Editing a minibinder against a Treponema Rpn family nuclease

The starting design is a 63-residue minibinder that lays two helices across a mostly helical face of its target, an Rpn family recombination-promoting nuclease/putative transposase from Treponema.

Target sequence: MQEKQMTIREKWESLTLADNFVFGKIMSNKDVCKTLLEMMLNIKITDIEYPEQEKTLQASYGARGIRMDVHTSDPERDFDIEMQTILRSDLSKRARYYQSLMDVEFLQKGNPYSSLKDNFVIFICLEDLFNKGLPVYSFENICAENSTIKLNDRSFKIFYNVSARDKIKNTELRDFF

Starting design: MARFRRSRRSRRLERRILRARRNLRRDMRDAFPDFDDDEIEELFDMFADRRFDALLRRVRRRR

Predicted starting complex, target first:
């Protein structure tokens, strides 16, 4: 008699599985993924490549590989979207490493550095990694001696803080989270 | 008074997102065969409805 006999613990586990299943399906859909990226980055995207789930990259046999939760791209930009249910102290360096491997993977020999795509690593965090109460933290390289000078290397690390979603100005993005 | 006029591209995107929502219901039934239809709708209401509503509001606003 299995169809009625789920315990409370089994029901809680099933809710977690259903939430993970829904999110995975949402992010695998090209139109949904594009719409979410436009909301998160406040940009216009004409079209993206089909999102790849659990995409693996490794620079060389002896180098540490990575597994990206969701990777997609358009002609000008590469996107990695990561879900983070727990805080980890190494997340900032992980973002750096993921960006590096995307550039190494996608810049072919003989191509100029000017052909590097804009590189976005986006973390959706359930908790506030930086403890400053902002709904989003957007990082790009600036000059330490004068913060109005940007390096413009087109390397972007973005951390959404879902615990502060009520502060997100875009109402559709707020409600999505 | 300004009326929103929706583009053909916006209407196509809306239809694709609505299809994704319908397909998700089917996929959830397939993934959770121990749940009956009422339970699947409860999970859908819990985890999917607000997200699709948000996506659809965004798409319907675009021109």
């Amino acid at each position: 008699m299995q169809e009625k006999q789920m315990t409370i613990r089994e029901k809680w586990e099933s809710l977690t599985l259903a939430d993970n299943f829904v999110f995975g399906k949402i992010m695998s859909n090209k139109d949904v993924c594009k719409t979410l990226l436009e909301m998160m980055l406040n940009i216009k995207i004409t079209d993206i490549e089909y999102p790849e789930q659990e995409k693996t990259l490794q620079a060389s046999y002896g180098a540490r590989g990575i597994r990206m939760d969701v990777h997609t791209s358009d002609p000008e930009r590469d996107f990695d979207i990561e879900m983070q249910t727990i805080l980890r102290s190494d997340l900032s360096k992980r973002a750096r490493y993921y960006q590096s491997l995307m550039d190494v993977e996608f810049l072919q020999k003989g191509n100029p550095y000017s052909s590097l795509k804009d590189n976005f690593v986006i973390f959706i965090c359930l908790e506030d990694l930086f403890n400053k109460g902002l709904p989003v933290y957007s990082f790009e390289n600036i000059c330490a001696e004068n913060s109005t000078i940007k390096l413009n290397d087109r390397s972007f690390k973005i951390f959404y803080n879902v615990s502060a979603r009520d502060k997100i100005k875009n109402t559709e993005l707020r409600d999505f989270f | 008074m300004a009326r929103f006029r929706r583009s053909r591209r916006s209407r196509r995107l809306e239809r694709r997102i609505l299809r994704a929502r319908r397909n998700l219901r089917r996929d959830m039934r397939d993934a959770f065969p121990d749940f009956d239809d009422d339970e699947i709708e409860e999970l859908f209401d819990m985890f999917a409805d607000r997200r699709f509503d948000a996506l659809l509001r965004r798409v319907r606003r675009r021109r």

The binder's first helix and the following loop cover target F21, V22 and K25, and also reach target D31. Its second helix runs from target L15 past I26 to F176, with arginines pairing with acidic target residues. All structures and outcomes here are computed, so every verdict on binding is a prediction rather than a measurement. Each trial edits the binder and is compared with the running best, initially the starting design.

1. Q: Are L to M at position 24 and R to P at position 50 harmful or helpful?

A: Helpful, the prediction says, and both carry forward. In the first helix, M24 keeps leucine's contacts with target V22 and K25 but leaves F21. In the second, P50 gives up hydrogen bonds to the backbone of target D175 and F177, but removes a positive charge near target R165. Less repulsion may help, though neither edit is tested alone.

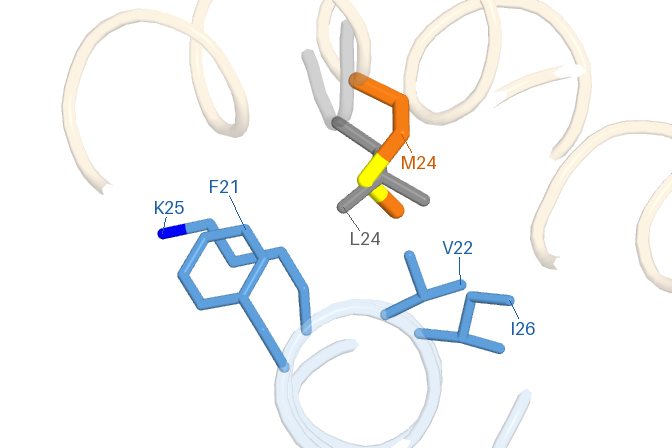
L to M at position 24 beside target F21, V22 and K25, with the old side chain gray, the new one orange and target residues blue. The close-ups each come from a single predicted structure, whose polar contacts are dashed; the text counts only contacts that most of the models share.

2. Q: Up, down or flat: how does L to I at position 13 affect binding?

A: Predicted binding goes far down. Leucine in the first helix rests against target D31, while the isoleucine variant cannot be placed reliably. Branching nearer the backbone may fit poorly, but the contacts do not explain so large a drop.

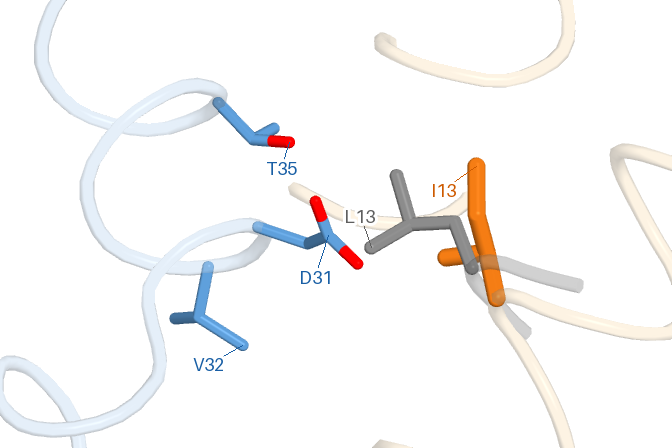
L to I at position 13, overlaid on the earlier pose, near target D31, V32 and T35.

3. Q: Are F to L at position 32 and L to W at position 43 worth pursuing?

A: No, predicted binding is worse. The binder's loop residue F32 covers target L17, A18 and F21, whereas leucine makes no lasting contact. W43 touches target A18, as leucine does. Losing the phenylalanine's nonpolar cover is a plausible cause, though tryptophan's bulk could contribute.

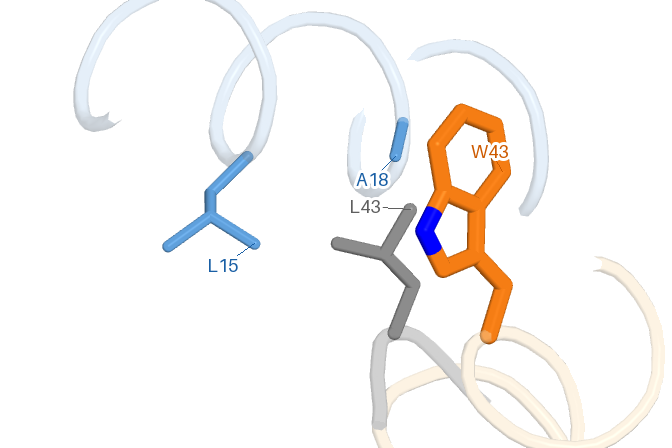
L to W at position 43 beside target L15 and A18.

4. Q: Is M to R at position 46 harmful or helpful?

A: Neither, by prediction, so methionine stays. It only grazes target L15 from the second helix. Arginine lies more fully against that residue without evident benefit, suggesting a tolerant edge position.

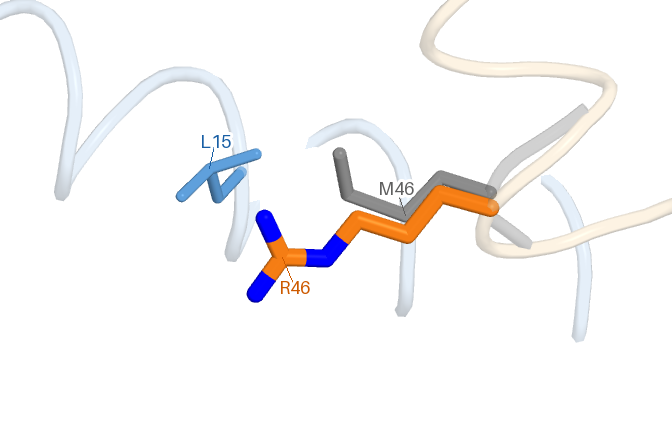
M to R at position 46 beside target L15.

5. Q: Which way does binding move with M to L at position 28 and F to Y at position 52?

A: Far down, as modelled. Binder M28 contacts target F21 and V22, and binder F52 contacts target I26. The variant has no dependable placement, and this pairing cannot show which edit is responsible.

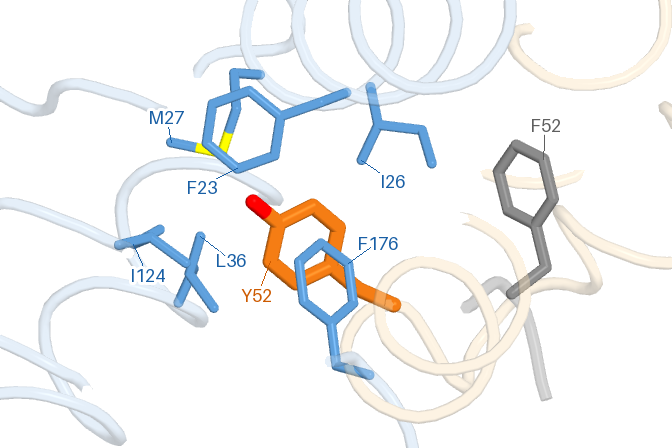
F to Y at position 52, overlaid on the earlier pose, near target F23, I26 and F176.

6. Q: Are R to E at position 57 and R to D at position 62 worth pursuing?

A: No, binding is predicted to be much worse. These second-helix arginines form salt bridges with target D175 and E38, respectively. Reversing both charges probably turns attraction into repulsion, and no trustworthy binding mode emerges.

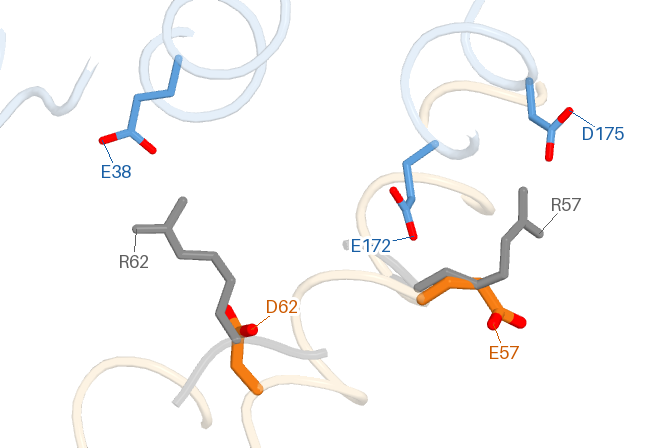
R to E at position 57 and R to D at position 62, overlaid on the earlier pose, near target E38, E172 and D175.

7. Q: Do L to F at position 13 and F to Y at position 47 harm or help?

A: They harm predicted binding. Binder F13 still meets target D31, and Y47 in the second helix retains phenylalanine's contacts with target L15, A18, D19 and V22. These unchanged partners leave the decline unexplained.

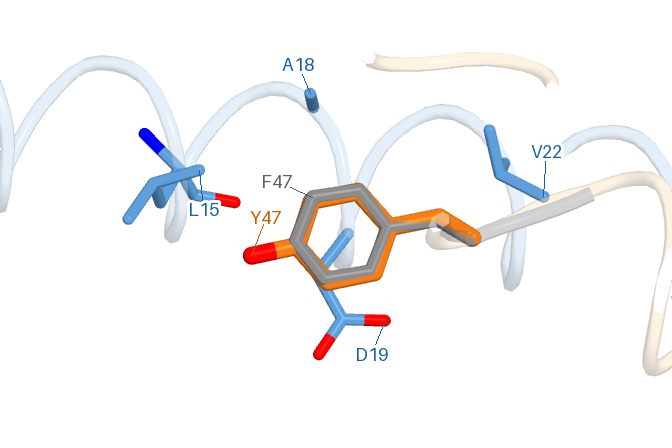
F to Y at position 47 beside target L15, A18, D19 and V22.

8. Q: Up, down or flat for L to K at position 43 and L to E at position 55?

A: Sharply down in the prediction. Binder L43 rests on target A18, and binder L55 on target V32 and F176. Charges are costly to bury against such nonpolar partners, which may be why the variant's position is uncertain.

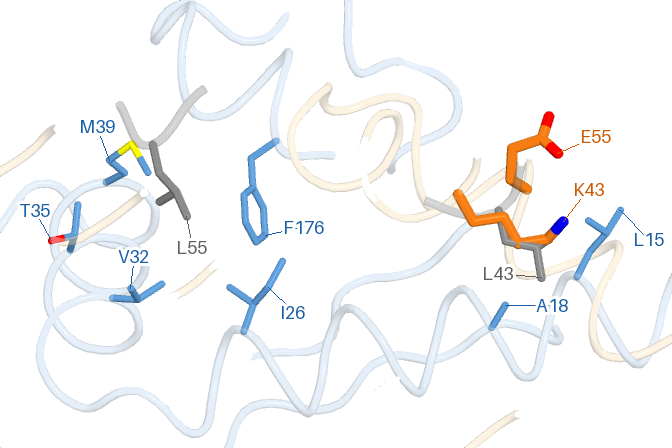
L to K at position 43 and L to E at position 55, overlaid on the earlier pose, near target A18, V32 and F176.

9. Q: Is F to Y at position 52 worth pursuing alone?

A: No, expected binding is far worse. Phenylalanine sits against target I26, and the tyrosine variant finds no reliable fit. Its hydroxyl may be crowded or lack a polar partner. This edit alone could account for trial 5.

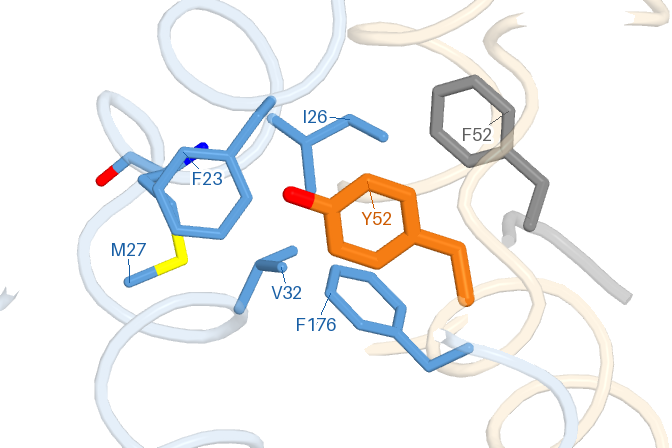
F to Y at position 52, overlaid on the earlier pose, near target F23, I26, M27 and F176.

10. Q: Are L to A at position 13 and R to A at position 16 harmful or helpful?

A: Very harmful, by prediction. Both original side chains meet target D31, leucine by packing and arginine through a salt bridge. Shortening them together may leave this end of the helix poorly anchored, and the modelled complex is unreliable.

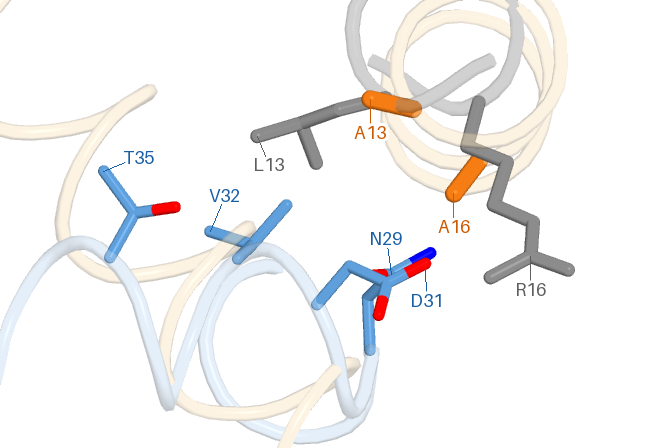
L to A at position 13 and R to A at position 16, overlaid on the earlier pose, near target N29 and D31.

11. Q: Does R to Y at position 58 send binding up, down or nowhere?

A: Up, as computed, and the edit joins the running best. Late in the second helix, arginine touches target M39 and E172. Tyrosine keeps both, adds target T35 and hydrogen-bonds to target E38. A broad ring with a polar tip appears to suit this mixed surface.

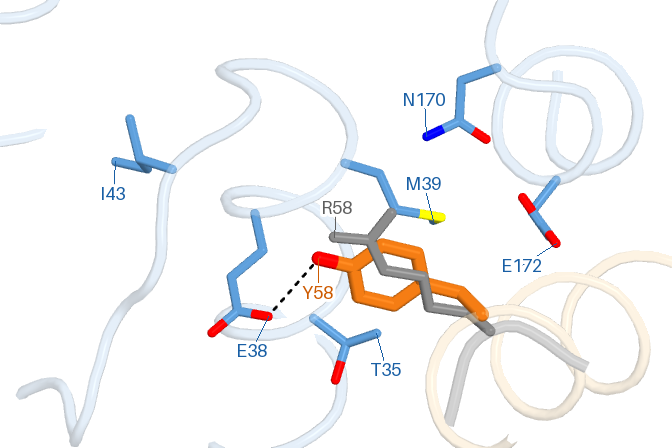
R to Y at position 58 beside target T35, E38, M39 and E172.

12. Q: Is L to M at position 55 worth pursuing?

A: Not for predicted binding, which is about the same, so leucine stays. Methionine keeps target T35 and F176 while trading target M39 for I26 and V32. Either nonpolar side chain seems able to fill this space.

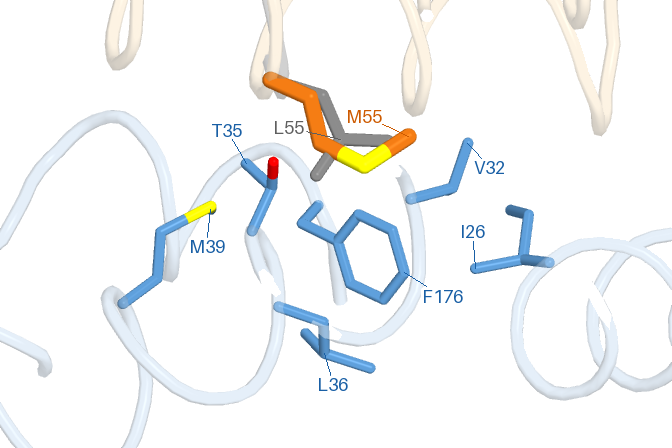
L to M at position 55 among target I26, V32, T35, M39 and F176.

13. Q: Is L to E at position 13 harmful or helpful?

A: Predicted to be very harmful. Leucine now touches target D31 and K34, while the glutamate variant has no convincing placement. Repulsion from D31 may contribute, but uncharged replacements have also fared poorly, suggesting that leucine's shape matters.

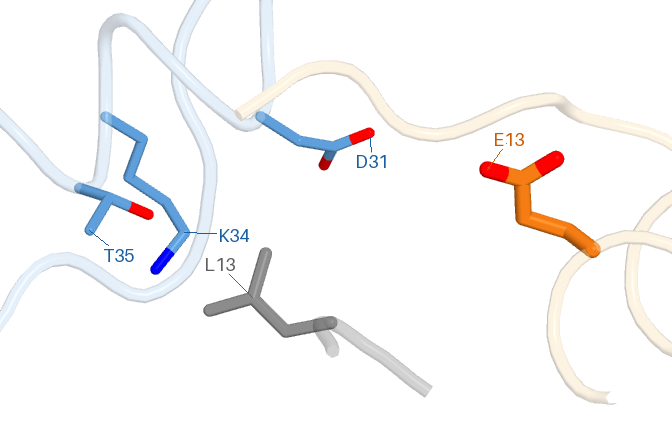
L to E at position 13, overlaid on the earlier pose, near target D31, K34 and T35.

14. Q: Up, down or flat: what does A to S at position 20 do?

A: Computed binding falls steeply. Alanine in the first helix only brushes target N29 and V32, yet with serine the binder cannot be positioned reliably. Those light contacts explain little, though a hydroxyl might fit badly or weaken the helix.

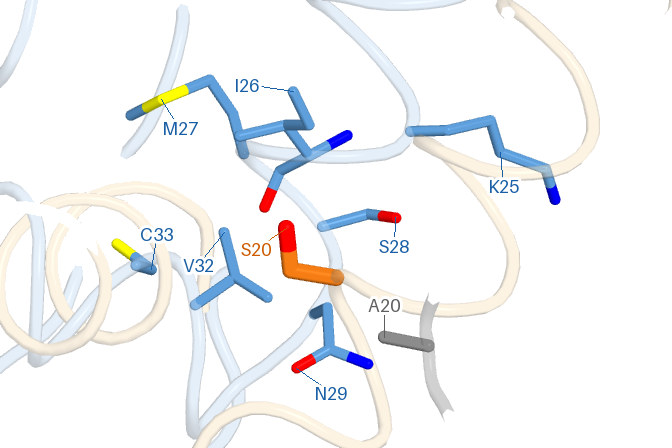
A to S at position 20, overlaid on the earlier pose, near target K25, I26, N29 and V32.

15. Q: Is R to A at position 16 worth pursuing alone?

A: Yes, it is predicted to bind better and carries forward. Alanine gives up the salt bridge to target D31 and just skims target N29. Binder L13 gains target V32 and T35 while leaving K34, so the helix may settle more favorably. This points toward position 13 as the problem in trial 10, although that design lacked Y58.

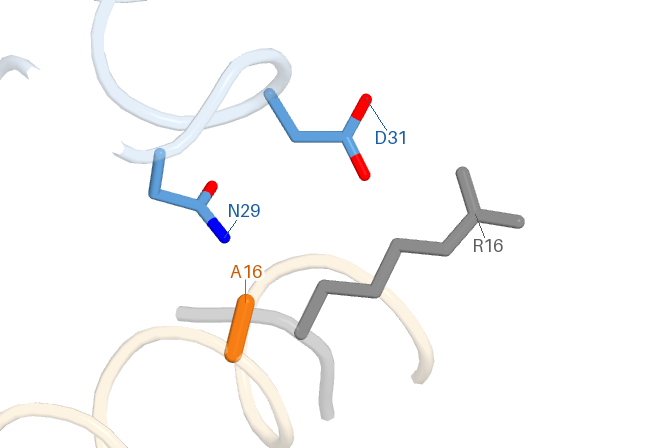
R to A at position 16 beside target N29 and D31.

16. Q: Are M to N at position 46 and F to K at position 47 harmful or helpful?

A: Strongly harmful, the prediction says. Binder N46 loses methionine's contact with target L15. Binder K47 forms a salt bridge with target D19 but abandons target A18 and V22. The new charge pair apparently cannot repay the lost nonpolar packing.

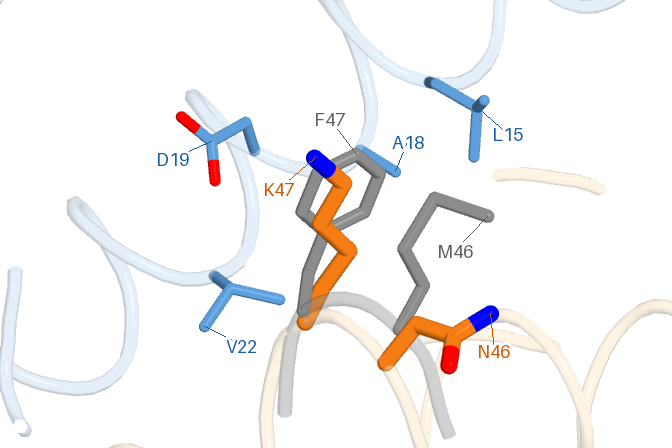
M to N at position 46 and F to K at position 47 beside target L15, A18, D19 and V22.

17. Q: Which way does binding go with R to H at position 12 and Y to N at position 58?

A: Far down, by prediction. In the running best, binder R12 pairs with target D31, and binder Y58 covers target T35, M39 and E172. The shorter replacements could weaken either end of the interface, and the variant's placement is uncertain.

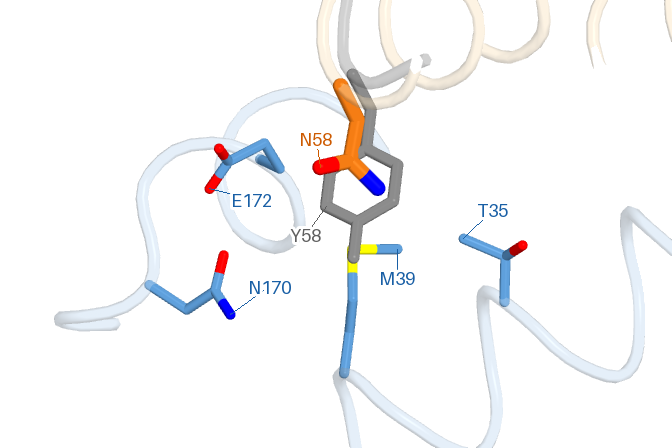
Y to N at position 58, overlaid on the earlier pose, near target T35, M39 and E172.

18. Q: Is F to H at position 47 worth pursuing?

A: No, modelled binding is worse. Histidine hydrogen-bonds to target D19 and keeps V22, but loses L15 and A18. Together with the tyrosine and lysine variants, this suggests that the patch prefers a wholly nonpolar ring.

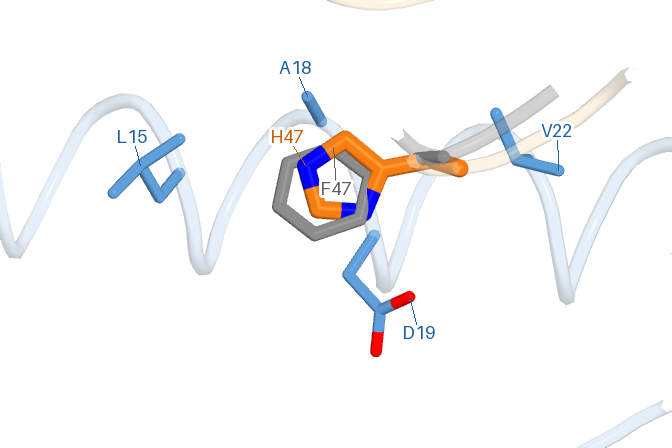
F to H at position 47 beside target L15, A18, D19 and V22.

19. Q: Are R to Y at position 6 and M to L at position 28 harmful or helpful?

A: Helpful, as predicted, and both are kept. Binder position 6 lies in a loop and makes no lasting target contact with either residue. Binder L28 retains target F21 but loses V22. The contacts do not explain the gain, and neither edit can be credited separately.

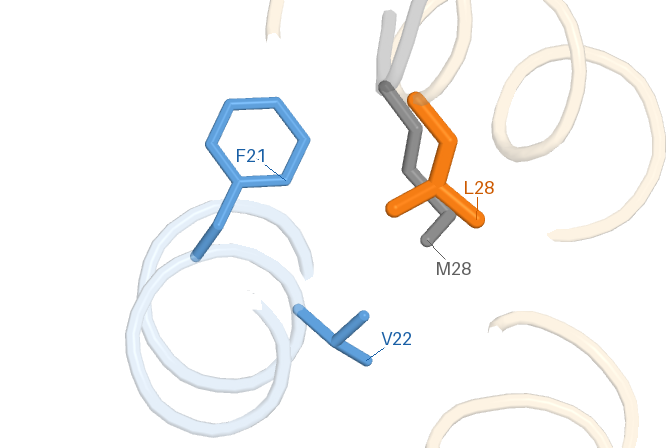
M to L at position 28 beside target F21 and V22.

The design from trial 19 is the overall best, with a confidently modelled interface and much better predicted binding than the start. It carries Y6, A16, M24, L28, P50 and Y58.

Final design: MARFRYSRRSRRLERAILRARRNMRRDLRDAFPDFDDDEIEELFDMFADPRFDALLRYVRRRR

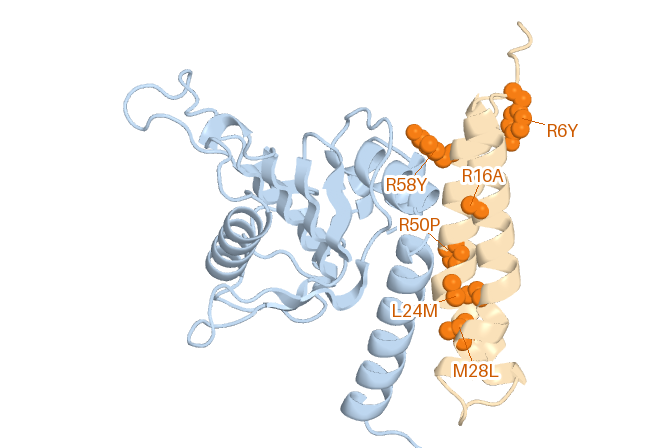
The final complex, with the target pale blue, the binder pale orange and side chains that differ from the start as orange spheres.

For this target, the predictions favor nonpolar packing bordered by positive charges. Binder F32 and F47 cover the target patch around A18, with binder M24 and L28 near target V22 and F21. They also favor phenylalanine at 52 against target I26, leucine or methionine at 55 against target F176, and tyrosine at 58 over target T35 and M39. In the first helix, they favor leucine at 13 and alanine at 16 and 20. Binder R12, R51, R57 and R61 pair with target D31, D19, D175 and E172, respectively, though none is tested alone.

The predictions argue against polar groups at 20, 47 and 52, any tested replacement of L13, and acids facing the target's acids. They also discourage trading nonpolar cover for a hydrogen bond or salt bridge.